Side-chain replacements in a minibinder against a Kalanchoe defensin-like protein

The starting design is a helical minibinder of 74 residues that lays a loop and its two flanking helices against the strands of a defensin-like protein from Kalanchoe fedtschenkoi. All structures and outcomes here are computed rather than measured, and real binding may differ.

Target: MSYARKMCTLGIGVCGDNCNSLCKQQNPESEGYCNTDTQIPLCFCVYPCGPPDPPPTCRGGTGACDACGDPCCNERCARSYPGGTGACELVYSGVSGCYCYYPC

Starting design: SSFYQNLSPEQIRAVAKKYRGNPKAFREMIKEVAKKNPELAQEVLIHYLIGTPLYKEDHKELIELLKEIDKMLS

Predicted structure:
Amino acid sequence: MSYARKMCTLGIGVCGDNCNSLCKQQNPESEGYCNTDTQIPLCFCVYPCGPPDPPPTCRGGTGACDACGDPCCNERCARSYPGGTGACELVYSGVSGCYCYYPC
Amino acid sequence: SSFYQNLSPEQIRAVAKKYRGNPKAFREMIKEVAKKNPELAQEVLIHYLIGTPLYKEDHKELIELLKEIDKMLS
Repeated sequence: MSYARKMCTLGIGVCGDNCNSLCKQQNPESEGYCNTDTQIPLCFCVYPCGPPDPPPTCRGGTGACDACGDPCCNERCARSYPGGTGACELVYSGVSGCYCYYPC
Repeated sequence: SSFYQNLSPEQIRAVAKKYRGNPKAFREMIKEVAKKNPELAQEVLIHYLIGTPLYKEDHKELIELLKEIDKMLS
């Protein structure tokens, strides 16, 4: 029998003494833990879940963002791809491109 | 963390929101950012981890990436 319920992890902030309590307050089925393997210790809540947010989609670039901004880029992506959405994403320090995500 | 190169905290949260549901693409984007600006990569990755539900496997991969970025910064 598969009990292999998918487990999800949600970060809720910097870790303090109350990490597990905060996790259970938000979701009684969750268990909290502090991840201290990283420079900034983070509190994560682990709980049984269904699939994550919508399934992976394809990604395509549509050029630089320049003055386009996120709403403009999103509109461009919707015109370029059926069901497409997008926004300006950091490519390199101070440089953003318009990247689209669409069902494929 | 003050070196967002024309990105506001709202813009950083927007990047995290755009990659909701596609953590593998997010991971690849952060790897590219970290090559040139590991401080920015760290900040964006932490904002993604806070508030984005992830399957355990994807979470583990992103934590490993965060540890590598920490080494670049130390």

The binder follows a target strand, making backbone hydrogen bonds from its Leu49 and Gly51 to target Gly11, from its Leu54 to target Thr9, and from its Lys56 to target Met7. Along this stretch, the binder's Ile50, Pro53 and Tyr55 rest against the same strand.

From the binder's fourth helix, Gln42 and Ile46 reach the target segment running from Gln39 to Leu42. From its fifth helix, His59 and Ile63 meet target Phe44, while binder Leu66, Lys67 and Asp70 line the target loop from Asp37 to Gln39. Binder Arg20 adds a salt bridge to target Asp53. Each candidate makes one replacement in the parent, the best design so far.

The first candidate, Leu54His, is predicted to be neutral. This loop residue holds target Thr9 through its backbone, and histidine makes that hydrogen bond just as leucine does. The binder shifts and its Ile50 loses touch with target Ile12, at no evident cost. The parent keeps leucine.

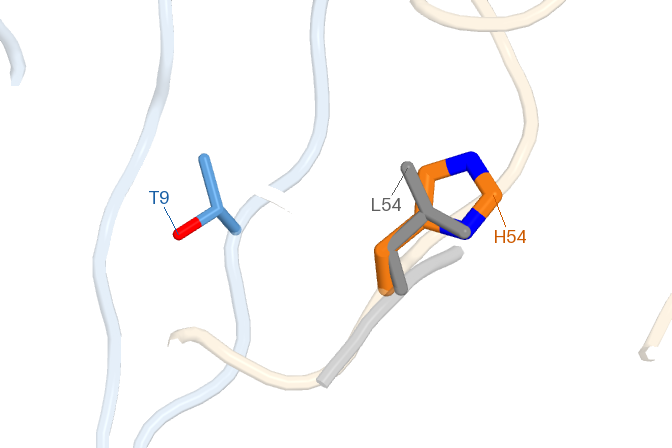
Leu54His beside target Thr9, with the old side chain in gray, the new one in orange and the target residue in blue. Only one of the repeated predictions is pictured each time, with dashes for its possible hydrogen bonds; only those that persist from model to model count as bonds in the text.

Lys36Met, in the binder's third helix, leaves computed binding about where it was. Neither lysine nor methionine has a lasting contact with the target, so although the pose moves, the added hydrophobicity apparently has nothing to act on. The replacement is not kept.

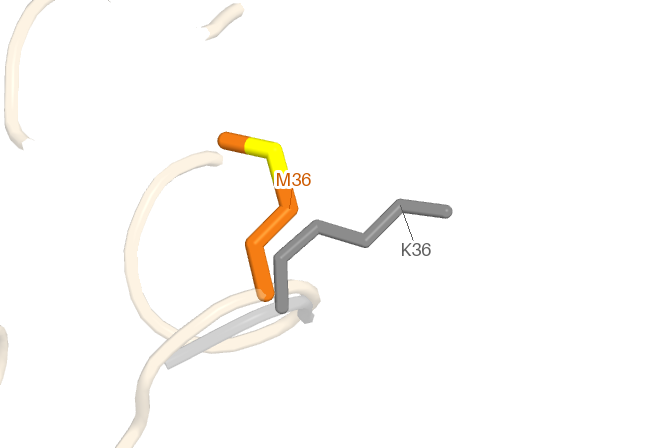
Lys36Met, with no target residue near enough to be drawn.

With Gln42His, the design is level with the parent by the score. Glutamine's hydrogen bond to target Gln39 gives way to histidine leaning on target Ile40, and in the shifted pose binder Ile46 leaves target Leu42. The gains and losses may roughly cancel, and glutamine stays.

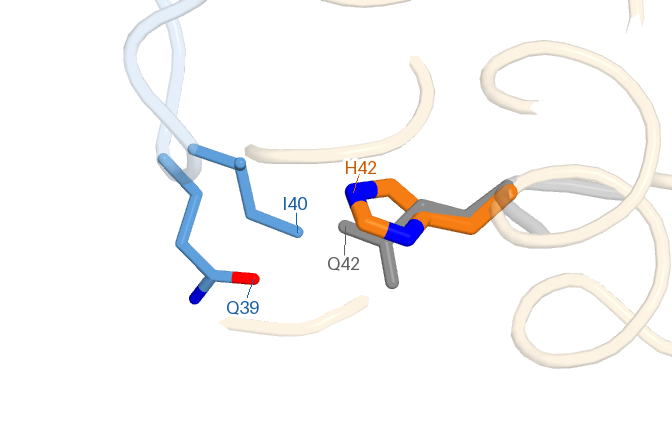
Gln42His with target Gln39 and Ile40.

Leu66Trp is expected to hurt. In the parent, this fifth-helix leucine sits against target Thr38, whereas the candidate cannot be placed reliably on the target. The large indole may be hard to fit beside that loop, though there is no trustworthy structure to show it.

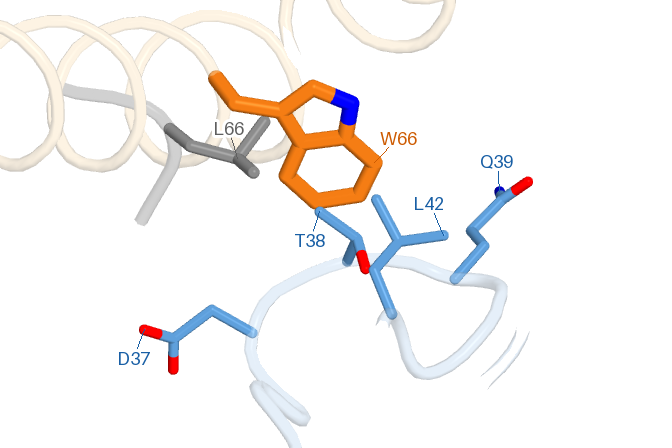
Leu66Trp with target Asp37, Thr38, Gln39 and Leu42.

For Lys18Ala, in the binder's second helix, computed binding goes down. The lysine has no persistent partner on the target, yet with alanine the arrangement of the complex becomes uncertain. The contacts do not explain this result.

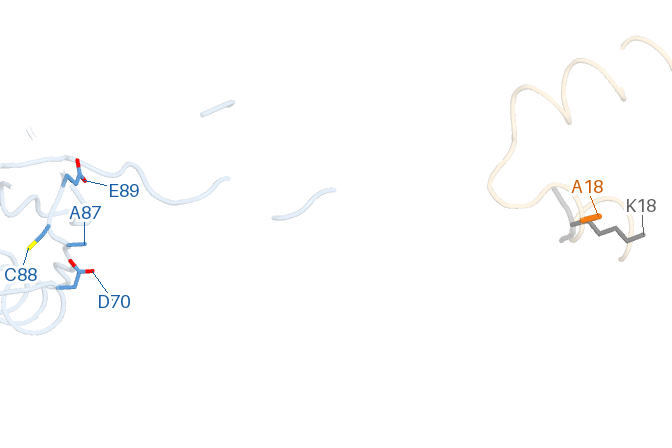
Lys18Ala with the target's Asp70, Ala87, Cys88 and Glu89.

Back in the binder's loop, Leu54Gln is predicted to be strongly deleterious. The parent's backbone bond to target Thr9 should in principle be open to glutamine too, but no dependable complex emerges. Since histidine is tolerated here, loss of leucine alone is not the cause. The side chain may influence the loop's shape in a way the contacts do not reveal.

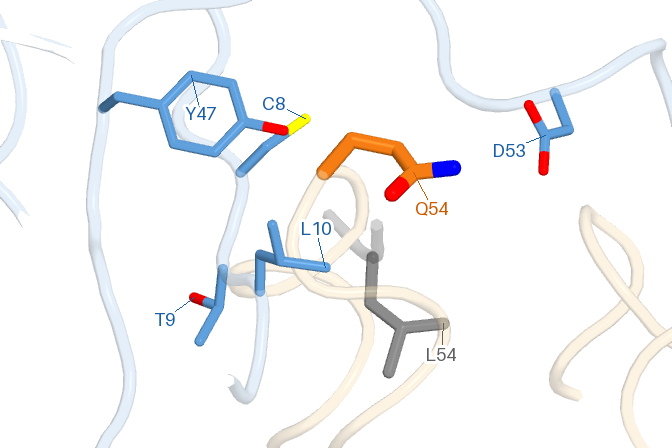
Leu54Gln laid onto the parent's pose, with target Cys8, Thr9, Leu10, Tyr47 and Asp53.

The Pro53Ala candidate is expected to be a much weaker binder. Proline lies against target Leu10, and with alanine the binder finds no well-defined position. A proline ring offers a nonpolar surface and also restricts the backbone, so the replacement plausibly removes packing and loosens the loop just where it pairs with the target strand.

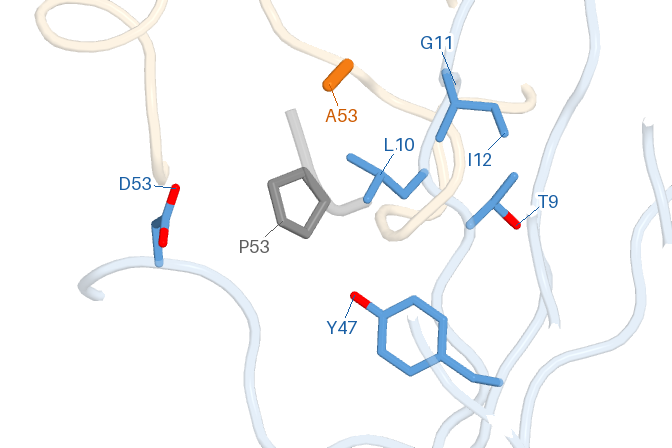
Pro53Ala laid onto the parent's pose, with target Thr9 through Ile12, Tyr47 and Asp53.

Ile63Gln is inferior by the score. The isoleucine reaches from the fifth helix to target Asn35 and Phe44, while the docking of the glutamine version is doubtful. A flexible, polar amide is probably a poor substitute for hydrocarbon against a phenyl ring. The starting design is still the parent.

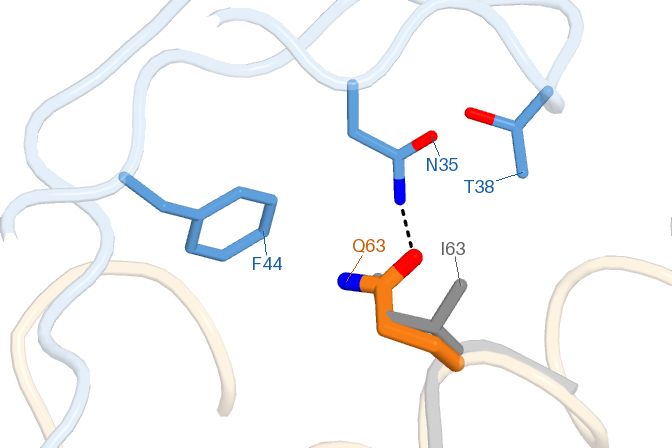
Ile63Gln with target Asn35, Thr38 and Phe44.

One turn earlier on that helix, His59Val makes no appreciable difference to computed binding. Valine keeps histidine's packing against target Thr9 and Phe44 but cannot make its hydrogen bond to target Tyr33. The pose adjusts, and binder Ile46 parts from target Leu42. Valine is not adopted, but it suggests that a small branched residue fits here and that the tyrosine bond is dispensable.

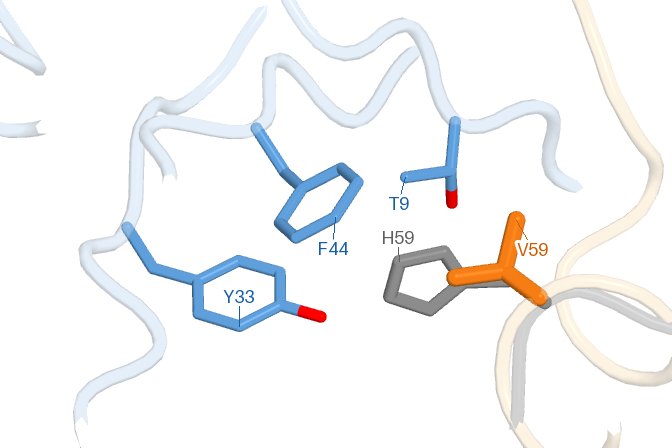
His59Val with target Thr9, Tyr33 and Phe44.

Lys56Ile, at the start of the fifth helix, is expected to help. Lysine's only steady contact is its backbone hydrogen bond to target Met7. Isoleucine keeps that bond and also settles its side chain against target Met7 and Thr9, and as the binder shifts, its His59 gains a hydrogen bond to target Thr9. A branched nonpolar group seems to suit this face of the strand, adding packing to the backbone pairing. This candidate becomes the parent.

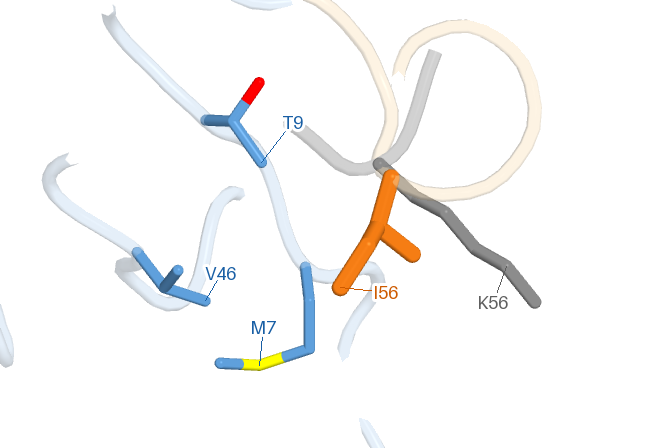
Lys56Ile with target Met7, Thr9 and Val46.

When His59Thr is made in this new parent, computed binding goes up sharply. Threonine retains the hydrogen bond to target Thr9 and the packing against target Thr9 and Phe44. The bond to target Tyr33 goes, the pose moves, and binder Ile46 no longer meets target Leu42.

No new partner appears, so the contacts alone do not account for the size of the gain. Threonine may combine valine's compact shape with a hydroxyl that serves target Thr9, letting the helix seat more comfortably. Valine was tried with lysine still at binder position 56, however, so the comparison does not isolate the hydroxyl. The parent now carries both Ile56 and Thr59.

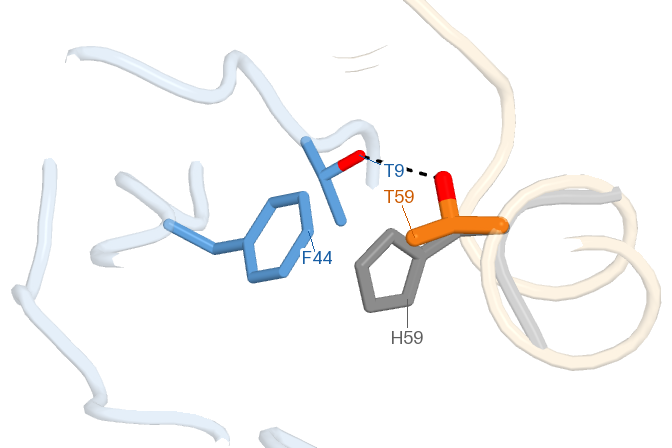
His59Thr with target Thr9 and Phe44.

Ile50Tyr is far inferior to that parent by the score. Isoleucine in the binder's loop lies along target Gly11, Ile12 and Gly13. Tyrosine keeps only the last of these and reaches target Leu42 instead. Glycines leave the strand's backbone exposed to close approach, and the long aromatic side chain appears to cover that surface less well.

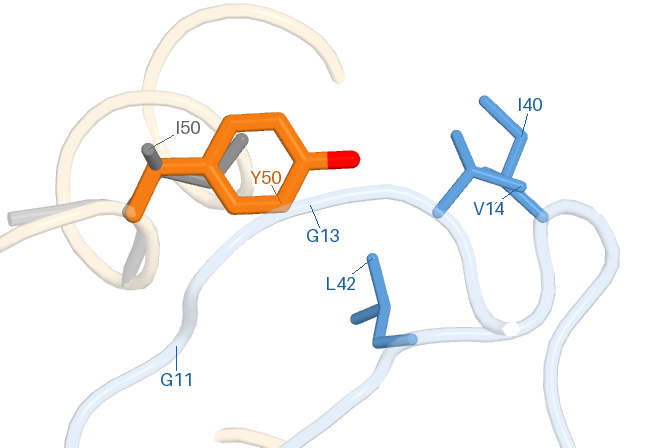
Ile50Tyr with target Gly11, Gly13, Val14, Ile40 and Leu42.

Near the end of the fifth helix, Asp70Tyr is expected to hurt considerably. Aspartate both touches target Gln39 and hydrogen-bonds to its backbone. Tyrosine still touches it but loses the bond, and binder Ile46 comes away from target Ile40. A short carboxylate is a good acceptor for a backbone amide, and it probably helps hold this target loop against the binder.

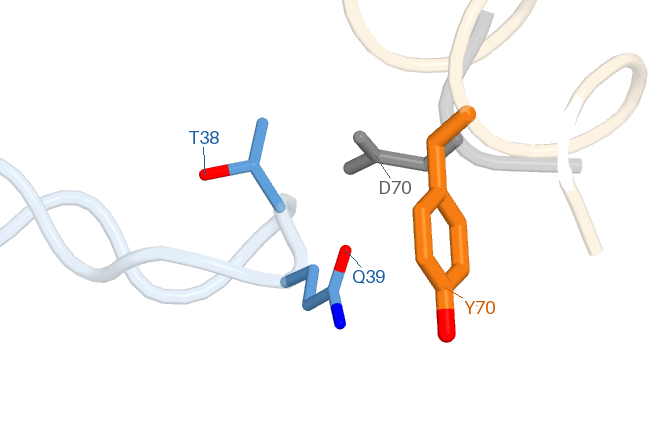
Asp70Tyr with target Thr38 and Gln39.

Gln42Glu gives what is expected to be a weaker binder. The hydrogen bond to target Gln39 disappears, and glutamate only grazes target Ile40. The shape is nearly unchanged, but the side chain acquires a charge and can no longer donate a hydrogen bond. Histidine also loses the bond, without penalty, so the difference may be that glutamate offers almost no packing in return.

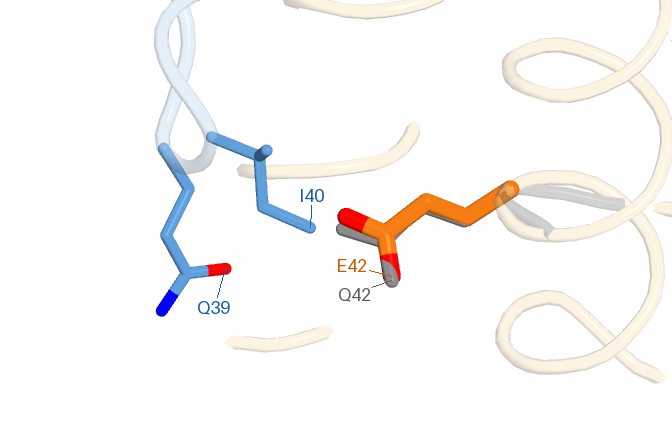
Gln42Glu with target Gln39 and Ile40.

Ile63Leu is predicted to be neutral. Leucine meets target Asn35 and Phe44 as isoleucine does. Taken with the glutamine result, this suggests that nonpolar character matters more here than where the side chain branches. The parent retains isoleucine.

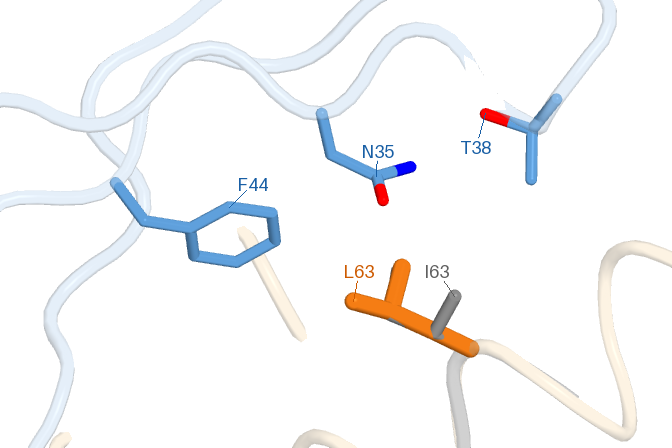
Ile63Leu with target Asn35, Thr38 and Phe44.

After Lys60Arg, computed binding is essentially unchanged. Although this residue is next to binder Thr59, neither lysine nor arginine engages the target consistently, and the positive charge is conserved. Lysine stays.

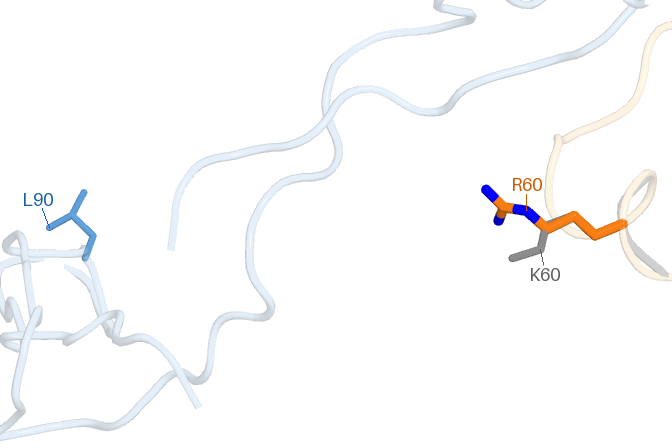
Lys60Arg with target Leu90.

Ile56Val is expected neither to help nor to hurt. Valine preserves the backbone bond and the packing at target Met7, and it touches target Cys8 in place of Thr9. Either branched nonpolar residue seems able to cover this part of the strand, and the parent is left as it is.

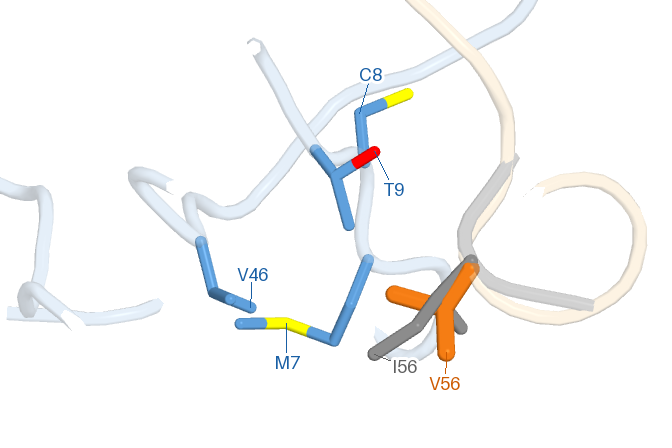
Ile56Val with target Met7, Cys8, Thr9 and Val46.

The best design overall carries Lys56Ile and His59Thr. It is far superior to the start by the score, and its interface is predicted with confidence.

Final design: SSFYQNLSPEQIRAVAKKYRGNPKAFREMIKEVAKKNPELAQEVLIHYLIGTPLYIEDTKELIELLKEIDKMLS

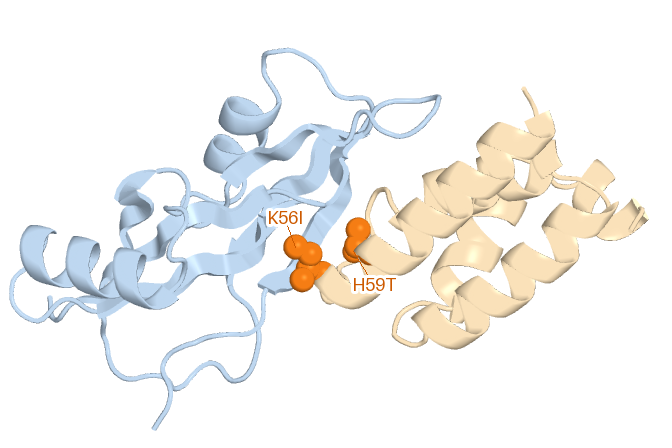
The whole final complex, with the target in pale blue, the binder in pale orange, and the side chains from Lys56Ile and His59Thr as orange spheres.

The predictions favor a binder that pairs its backbone with the target strand from Met7 to Gly11, using binder positions 49, 51, 54 and 56, and covers that strand with compact side chains. On the binder, that means isoleucine at 50, proline at 53, and isoleucine or valine at 56. Threonine is favored at 59, where it hydrogen-bonds to target Thr9 and lies against target Phe44, and isoleucine or leucine at 63 meets the same ring. Around target Gln39, the favored binder residues are glutamine at 42, with histidine tolerated, leucine at 66 and aspartate at 70. Binder Ile46, Tyr55 and Lys67 also remain in contact, though their preferences are untested, while the starting salt bridge from binder Arg20 is absent from the final interface.

The predictions argue against large aromatics at binder positions 50, 66 and 70, glutamine at 54 or 63, glutamate at 42, and alanine at 53 or, for unclear reasons, at 18. What they favor at this site is a close fit along the target strand, with modest branched side chains and the backbone hydrogen bonds intact.